Mutations in a minibinder designed against a Moraxellaceae transcriptional regulator

The starting design was an 88-residue minibinder that laid its second helix across helices and loops of a transcriptional regulator from Moraxellaceae. All structures and binding outcomes described here were computed, and none was measured.

Target sequence, possibly a single domain: MQPIRVTYNQACELLSIKRDALRQLVQKDPAFPKPYKQGSTRQAPVYFDYADLVAWHNNQKATNSEMEA

Starting binder: SGSMIKLKNIKKAVTAKHDALAKKYSGKDREILDDAFDSFIGTSETRAYVNIQNGESSAKSVNDVEFDESTAKAGIKQLEDAEAKILS

Predicted structure:
Amino acid sequence: MQPIRVTYNQACELLSIKRDALRQLVQKDPAFPKPYKQGSTRQAPVYFDYADLVAWHNNQKATNSEMEA
Amino acid sequence: SGSMIKLKNIKKAVTAKHDALAKKYSGKDREILDDAFDSFIGTSETRAYVNIQNGESSAKSVNDVEFDESTAKAGIKQLEDAEAKILS
Repeated sequence: MQPIRVTYNQACELLSIKRDALRQLVQKDPAFPKPYKQGSTRQAPVYFDYADLVAWHNNQKATNSEMEA
Repeated sequence: SGSMIKLKNIKKAVTAKHDALAKKYSGKDREILDDAFDSFIGTSETRAYVNIQNGESSAKSVNDVEFDESTAKAGIKQLEDAEAKILS
């Protein structure tokens, strides 16, 4: 069963990237999906949308294919 | 009551614990410890970033976002749990 939302660690696993790489993507890549909180407090857990991660990945593939021309 | 402290200071406390434990391990064992550390840092900075984006913190950098002091204890516990995995 595919998750709807994923934690920071699960996002790293799904994208096959290291924790530091995800940290850089979140803070520095404007195209990377924005994480969100589940709750209103500063301590509330953060998640990524699974479909957004897939869409971002697919866009990366299309961009790389265009660069080979 | 709970004390609020900057993420910068939370990271400093957890980094100190990580550095103390890291001296004891190498190779794949050290990777388990480093993964737990990097997971805590990445998750905490991401939460701080979202707090700024949502206007829930007026901080200008993730390091200045404040959290409950117990957040440092949670980070230290994550490192202790990682060490327990190494030793099991």

Along that helix, binder Ser39 hydrogen-bonded to target Asn9, and binder Glu45 paired with target Arg23. Binder Thr46 and Val50 rested against target Pro35 and Val46, while binder Asn51 hydrogen-bonded to target Lys37. Beyond the helix, binder Phe67, Asp68 and Thr71 met the target loop carrying Arg42 and Gln43. Each round mutated the incumbent, the best binder so far.

In round 1, the variant with methionine in place of Asp68 showed greatly reduced predicted binding. The aspartate, in the second strand, had hydrogen-bonded through its backbone to target Gln43, whereas the variant could not be placed reliably. Methionine retains that backbone, so this contact alone did not explain the loss.

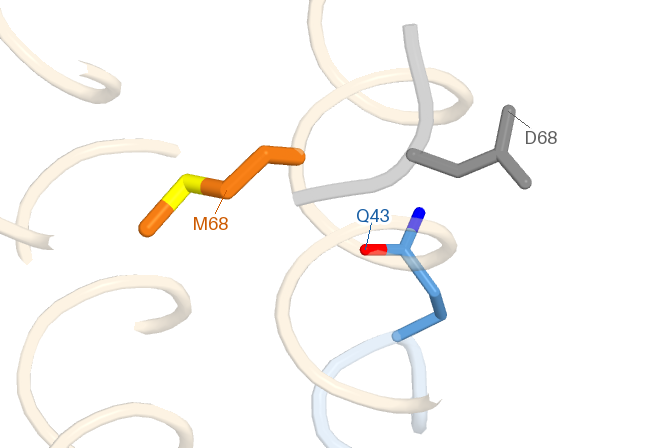
Methionine in place of Asp68, overlaid on the earlier pose near target Gln43, with the old side chain gray, the new one orange and the target blue. In every panel, a dashed line is a polar contact in that particular model; only those that persist from model to model count as bonds in the text.

In round 2, once glutamate stood in place of Thr43, predicted affinity was higher, and the variant became the incumbent. Threonine had only grazed target Tyr8 and Val46. Glutamate settled against that tyrosine, probably helped by its greater reach, and binder Ser39 gained a hydrogen bond to target Arg19.

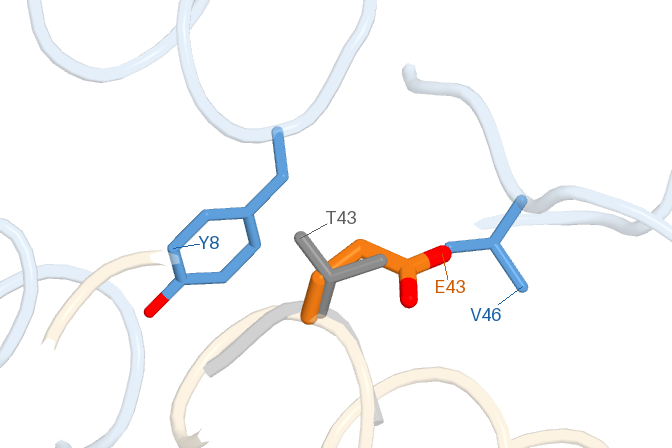
Glutamate in place of Thr43, with target Tyr8 and Val46.

In round 3, the consequence of methionine in place of Glu43 was much weaker modelled binding. Methionine scarcely met target Tyr8, and the bond from binder Ser39 to target Arg19 disappeared. Length alone therefore seemed insufficient, and a carboxylate may better suit this arginine-rich surface.

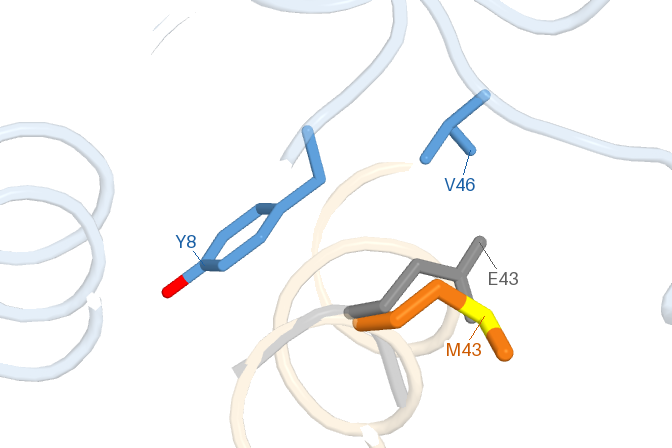
Methionine in place of Glu43, with target Tyr8 and Val46.

Round 4 put alanine in place of both Asp38 and Arg47, isoleucine in place of Tyr49 and aspartate in place of Thr71. Next to the incumbent, this variant was predicted to bind better, and all four mutations were kept. Ala38 lay against target Arg19, Ala47 exchanged the arginine's contacts for target Lys37, and Ile49 kept target Gln27 but left Val26. Asp71 added a salt bridge to target Arg42, which binder Phe40 and Ser44 now also engaged. Removing an arginine and adding an acid plausibly suited this basic loop, although no mutation could be credited individually.

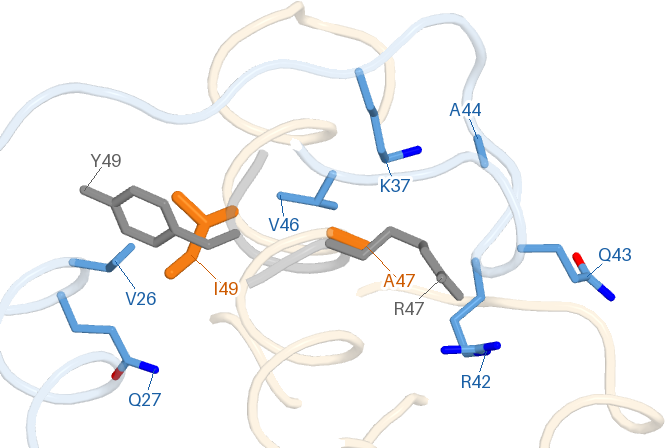
Alanine in place of Arg47 and isoleucine in place of Tyr49, with target residues including Val26, Gln27, Lys37 and Gln43.

In round 5, the variant with glutamate in place of Asp35, tyrosine in place of Phe40, phenylalanine in place of Glu43 and asparagine in place of Glu45 showed sharply reduced computed binding. Neutral Asn45 lost the salt bridge to target Arg23 and the hydrogen bond to target Gln27. Phe43 left target Tyr8 for Arg42 and Gln43, while Tyr40 stayed against that arginine and Glu35 made no lasting contact. Losing the interfacial acids was a plausible cause.

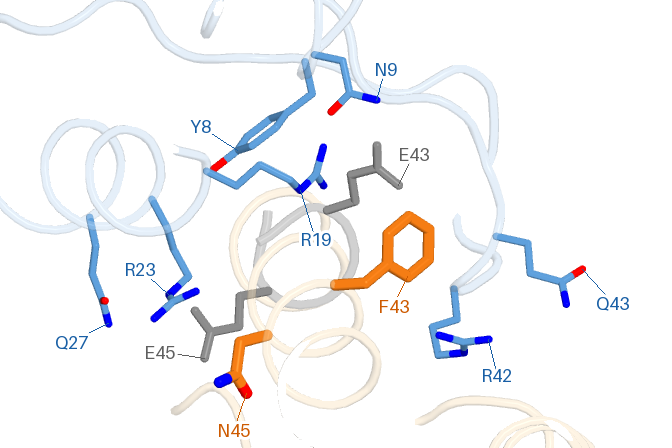
Phenylalanine in place of Glu43 and asparagine in place of Glu45, with target residues including Tyr8, Arg23, Gln27 and Arg42.

Round 6 introduced aspartate in place of Ser39, tyrosine in place of Ile49, isoleucine in place of Val50 and threonine in place of Asp71. Once these were present, expected affinity was far lower. Asp39 formed a salt bridge with target Arg19 but lacked serine's bond to target Asn9, and Thr71 lacked the polar links to target Arg42 and Gln43. Tyr49 and Ile50 touched more of the target, which evidently did not compensate.

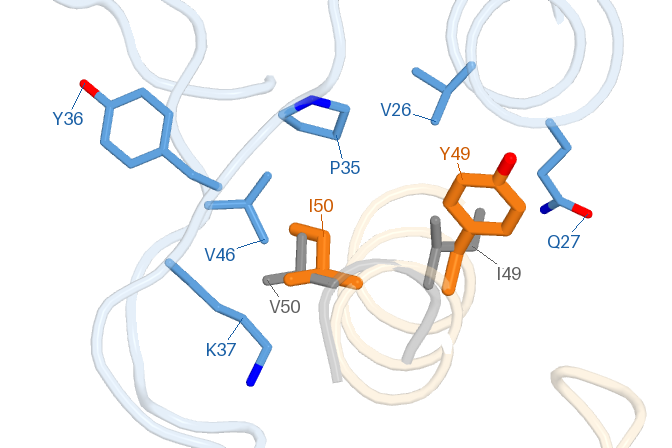
Isoleucine in place of Val50 and tyrosine in place of Ile49, with target residues including Val26, Gln27, Pro35 and Val46.

Round 7 combined tyrosine in place of Asp35, glutamine in place of Glu43, arginine in place of Ile49 and tyrosine in place of Phe67. The consequence was severely weakened predicted binding. No dependable pose emerged to show what became of the contacts with target Tyr8, Gln27, Thr41 and Arg42. Removing acids and adding an arginine may have been unfavorable against a positively charged surface.

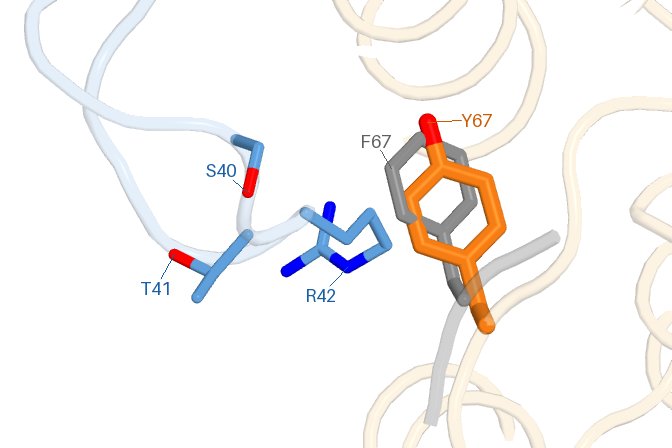
Tyrosine in place of Phe67, overlaid on the earlier pose with target Ser40, Thr41 and Arg42.

Round 8 brought glutamate in place of Ala38, threonine in place of Gly42, serine in place of Glu43 and leucine in place of Asn51. Compared with the incumbent, the variant was modelled to bind far worse. Thr42 reached target Tyr8 and Arg19, but Ser43 left the former and Glu38 only brushed the latter. Leucine's nonpolar side chain could not reproduce the hydrogen bonds to target Lys37 and Ser40, a likely contributor.

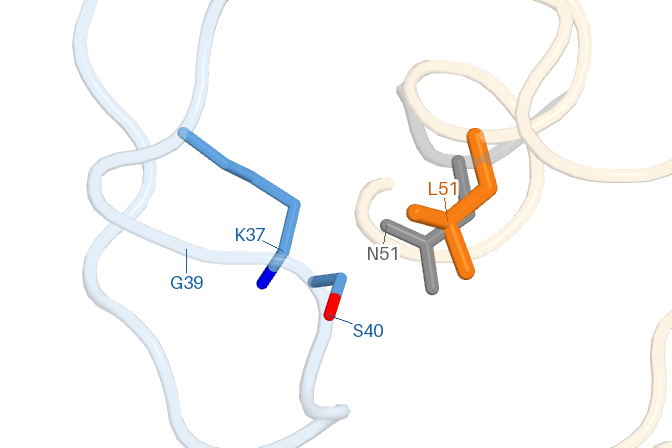
Leucine in place of Asn51, with target Lys37, Gly39 and Ser40.

In round 9, the variant with leucine in place of Phe67 showed greatly reduced predicted binding. The ring had rested on target Thr41 and Arg42, whereas leucine only skimmed the loop. Binder Phe40 and Ser44 also lost hold of target Arg42, suggesting that the broad aromatic face helped position it.

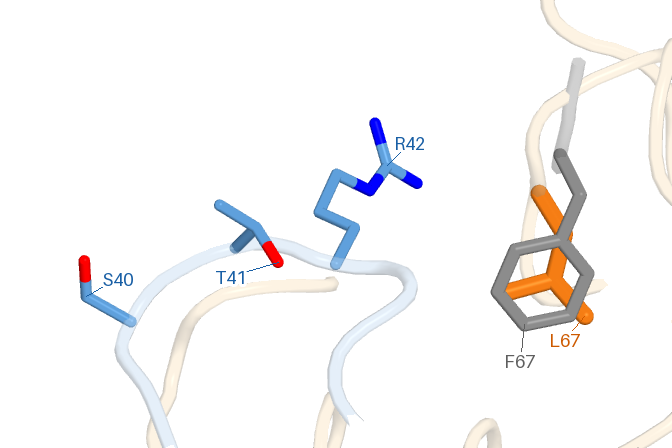
Leucine in place of Phe67, with target Ser40, Thr41 and Arg42.

Round 10 put leucine in place of Ser39, aspartate in place of Phe40, glutamine in place of Asn51 and tyrosine in place of Asn54. With these in the sequence, computed affinity was much lower. Ser39, Phe40 and Asn51 had between them engaged target Asn9, Arg19, Lys37, Ser40 and Arg42. The variant's placement was too uncertain to identify which mutation mattered.

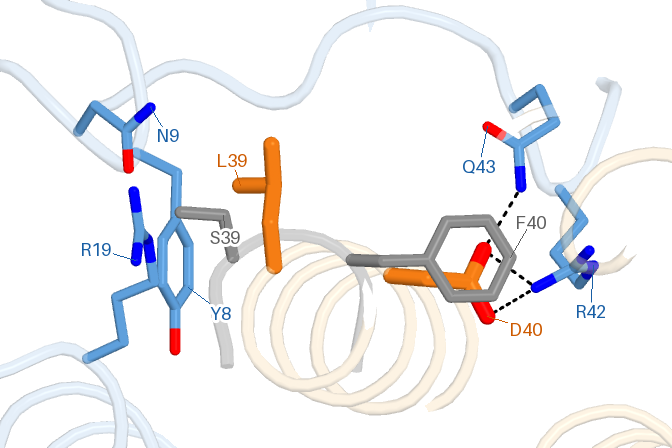
Leucine in place of Ser39 and aspartate in place of Phe40, with target residues including Asn9, Arg19 and Arg42.

Round 11 tested methionine in place of Ala38, arginine in place of Glu43, serine in place of Asn51 and aspartate in place of Asn54. The result was greatly weakened predicted binding, without a trustworthy pose. Reversing the charge beside target Tyr8 or shortening the side chain that bonded to target Lys37 might have contributed.

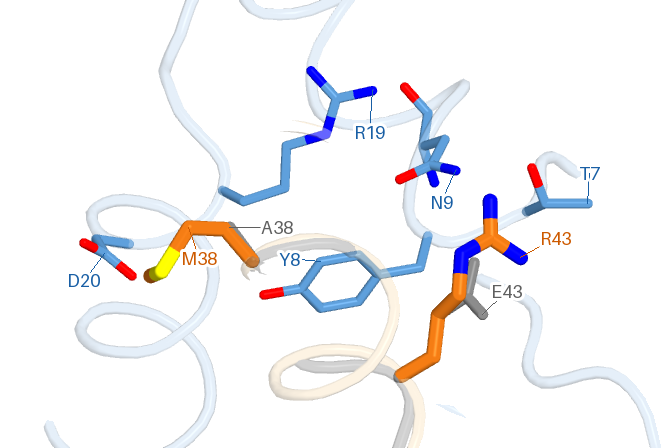
Arginine in place of Glu43 and methionine in place of Ala38, overlaid on the earlier pose near target Tyr8, Asn9 and Arg19.

Round 12 introduced lysine in place of Ser3, aspartate in place of Ala38, valine in place of Ile41 and alanine in place of Ser44. Beside the incumbent, this variant was expected to bind worse. Binder positions 3 and 41 had no persistent target contact before or after. Asp38 lost touch with target Arg19, and Ala44, lacking a hydroxyl, lost the hydrogen bond to target Arg42, making these the likelier causes.

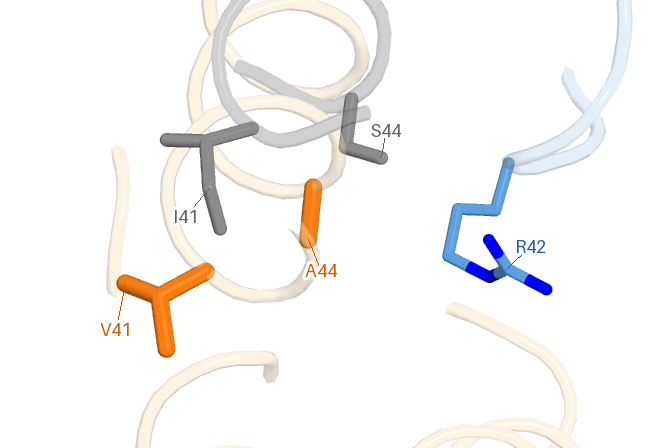
Alanine in place of Ser44 and valine in place of Ile41, with target Arg42.

In round 13, the variant with aspartate in place of Glu45 showed improved predicted binding and replaced the round 4 design as incumbent. The shorter acid kept its links to target Arg23 and Gln27. Target Arg42 gained a hydrogen bond with the backbone of binder Phe40, and its salt bridge switched from binder Asp71 to Glu43. Binder Lys11 also no longer sat near the like charge of target Arg23. The benefit may thus have come from a small resettling of the interface.

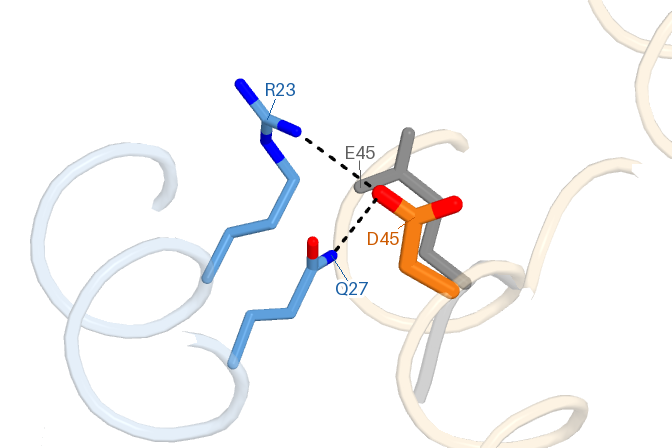
Aspartate in place of Glu45, with target Arg23 and Gln27.

In round 14, once glutamate stood in place of Lys73, modelled affinity was essentially unchanged, and the incumbent was retained. Neither residue made steady target contact from this third-helix position, which probably explained the tolerance of a charge reversal.

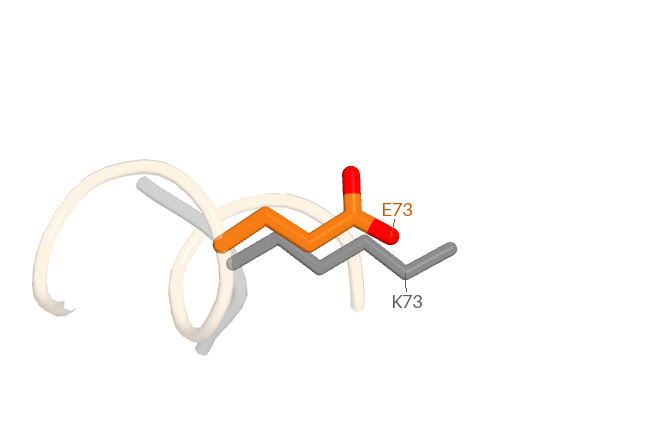
Glutamate in place of Lys73, with no target residue near enough to draw.

In round 15, the consequence of alanine in place of Asn51 was much weaker predicted binding. The hydrogen bonds to target Lys37 and the backbone of target Ser40 vanished, as did the polar links from binder Phe40 and Glu43 to target Arg42. This isolated mutation suggested that the amide helped anchor the whole loop.

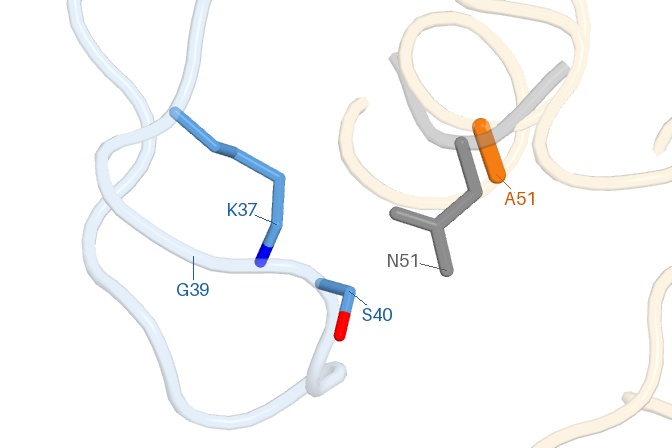
Alanine in place of Asn51, with target Lys37, Gly39 and Ser40.

Round 16 put tyrosine in place of both Ser39 and Ala47, phenylalanine in place of Glu43 and tryptophan in place of Asn54. Next to the incumbent, the variant was predicted to bind far worse, and no reliable arrangement emerged. Bulky rings may have crowded the interface while removing polar links to target Asn9, Arg19 and Arg42.

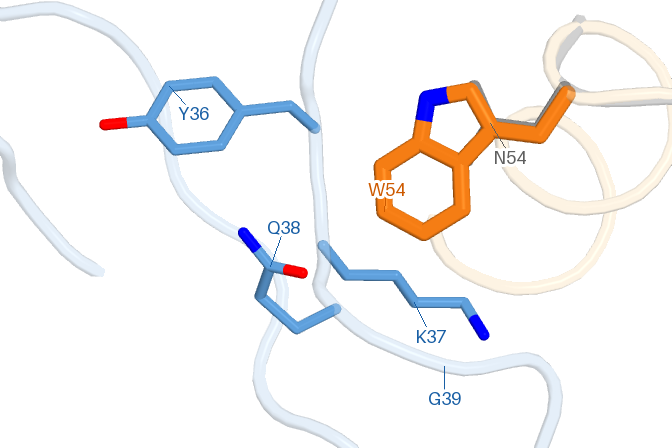
Tryptophan in place of Asn54, overlaid on the earlier pose with target Tyr36, Lys37, Gln38 and Gly39.

The best design overall came from round 13. It carried Ala38, Glu43, Asp45, Ala47, Ile49 and Asp71, and was predicted to bind far better than the start, with a confidently modelled interface.

Final binder: SGSMIKLKNIKKAVTAKHDALAKKYSGKDREILDDAFASFIGESDTAAIVNIQNGESSAKSVNDVEFDESDAKAGIKQLEDAEAKILS

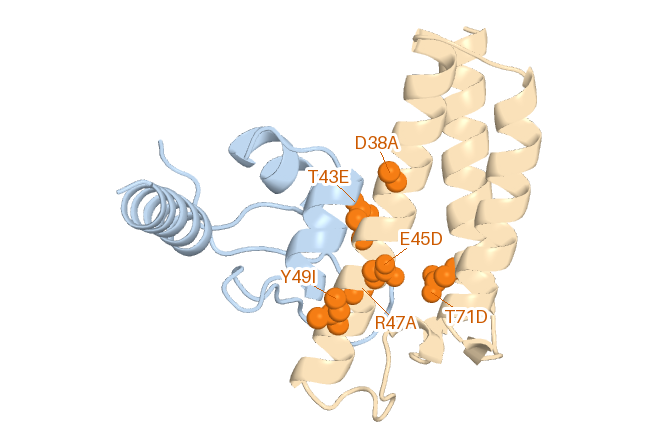
The final complex, with the target pale blue, the binder pale orange and side chains differing from the start as orange spheres.

The predictions favored a binder that met this basic surface with well-placed acids: glutamate at 43 for target Tyr8 and Arg42, and aspartate at 45 for target Arg23 and Gln27. They also favored asparagine at 51 and phenylalanine at 67 to hold the target loop from Lys37 to Arg42. Support for serines at binder positions 39 and 44, alanines at 38 and 47, Phe40, Ile49, Val50 and Asp71 came only from combined mutations. Clearly disfavored were methionine at 43 or 68, alanine at 51 and leucine at 67, along with combinations that stripped the interfacial acids or loaded the binding helix with large aromatic side chains.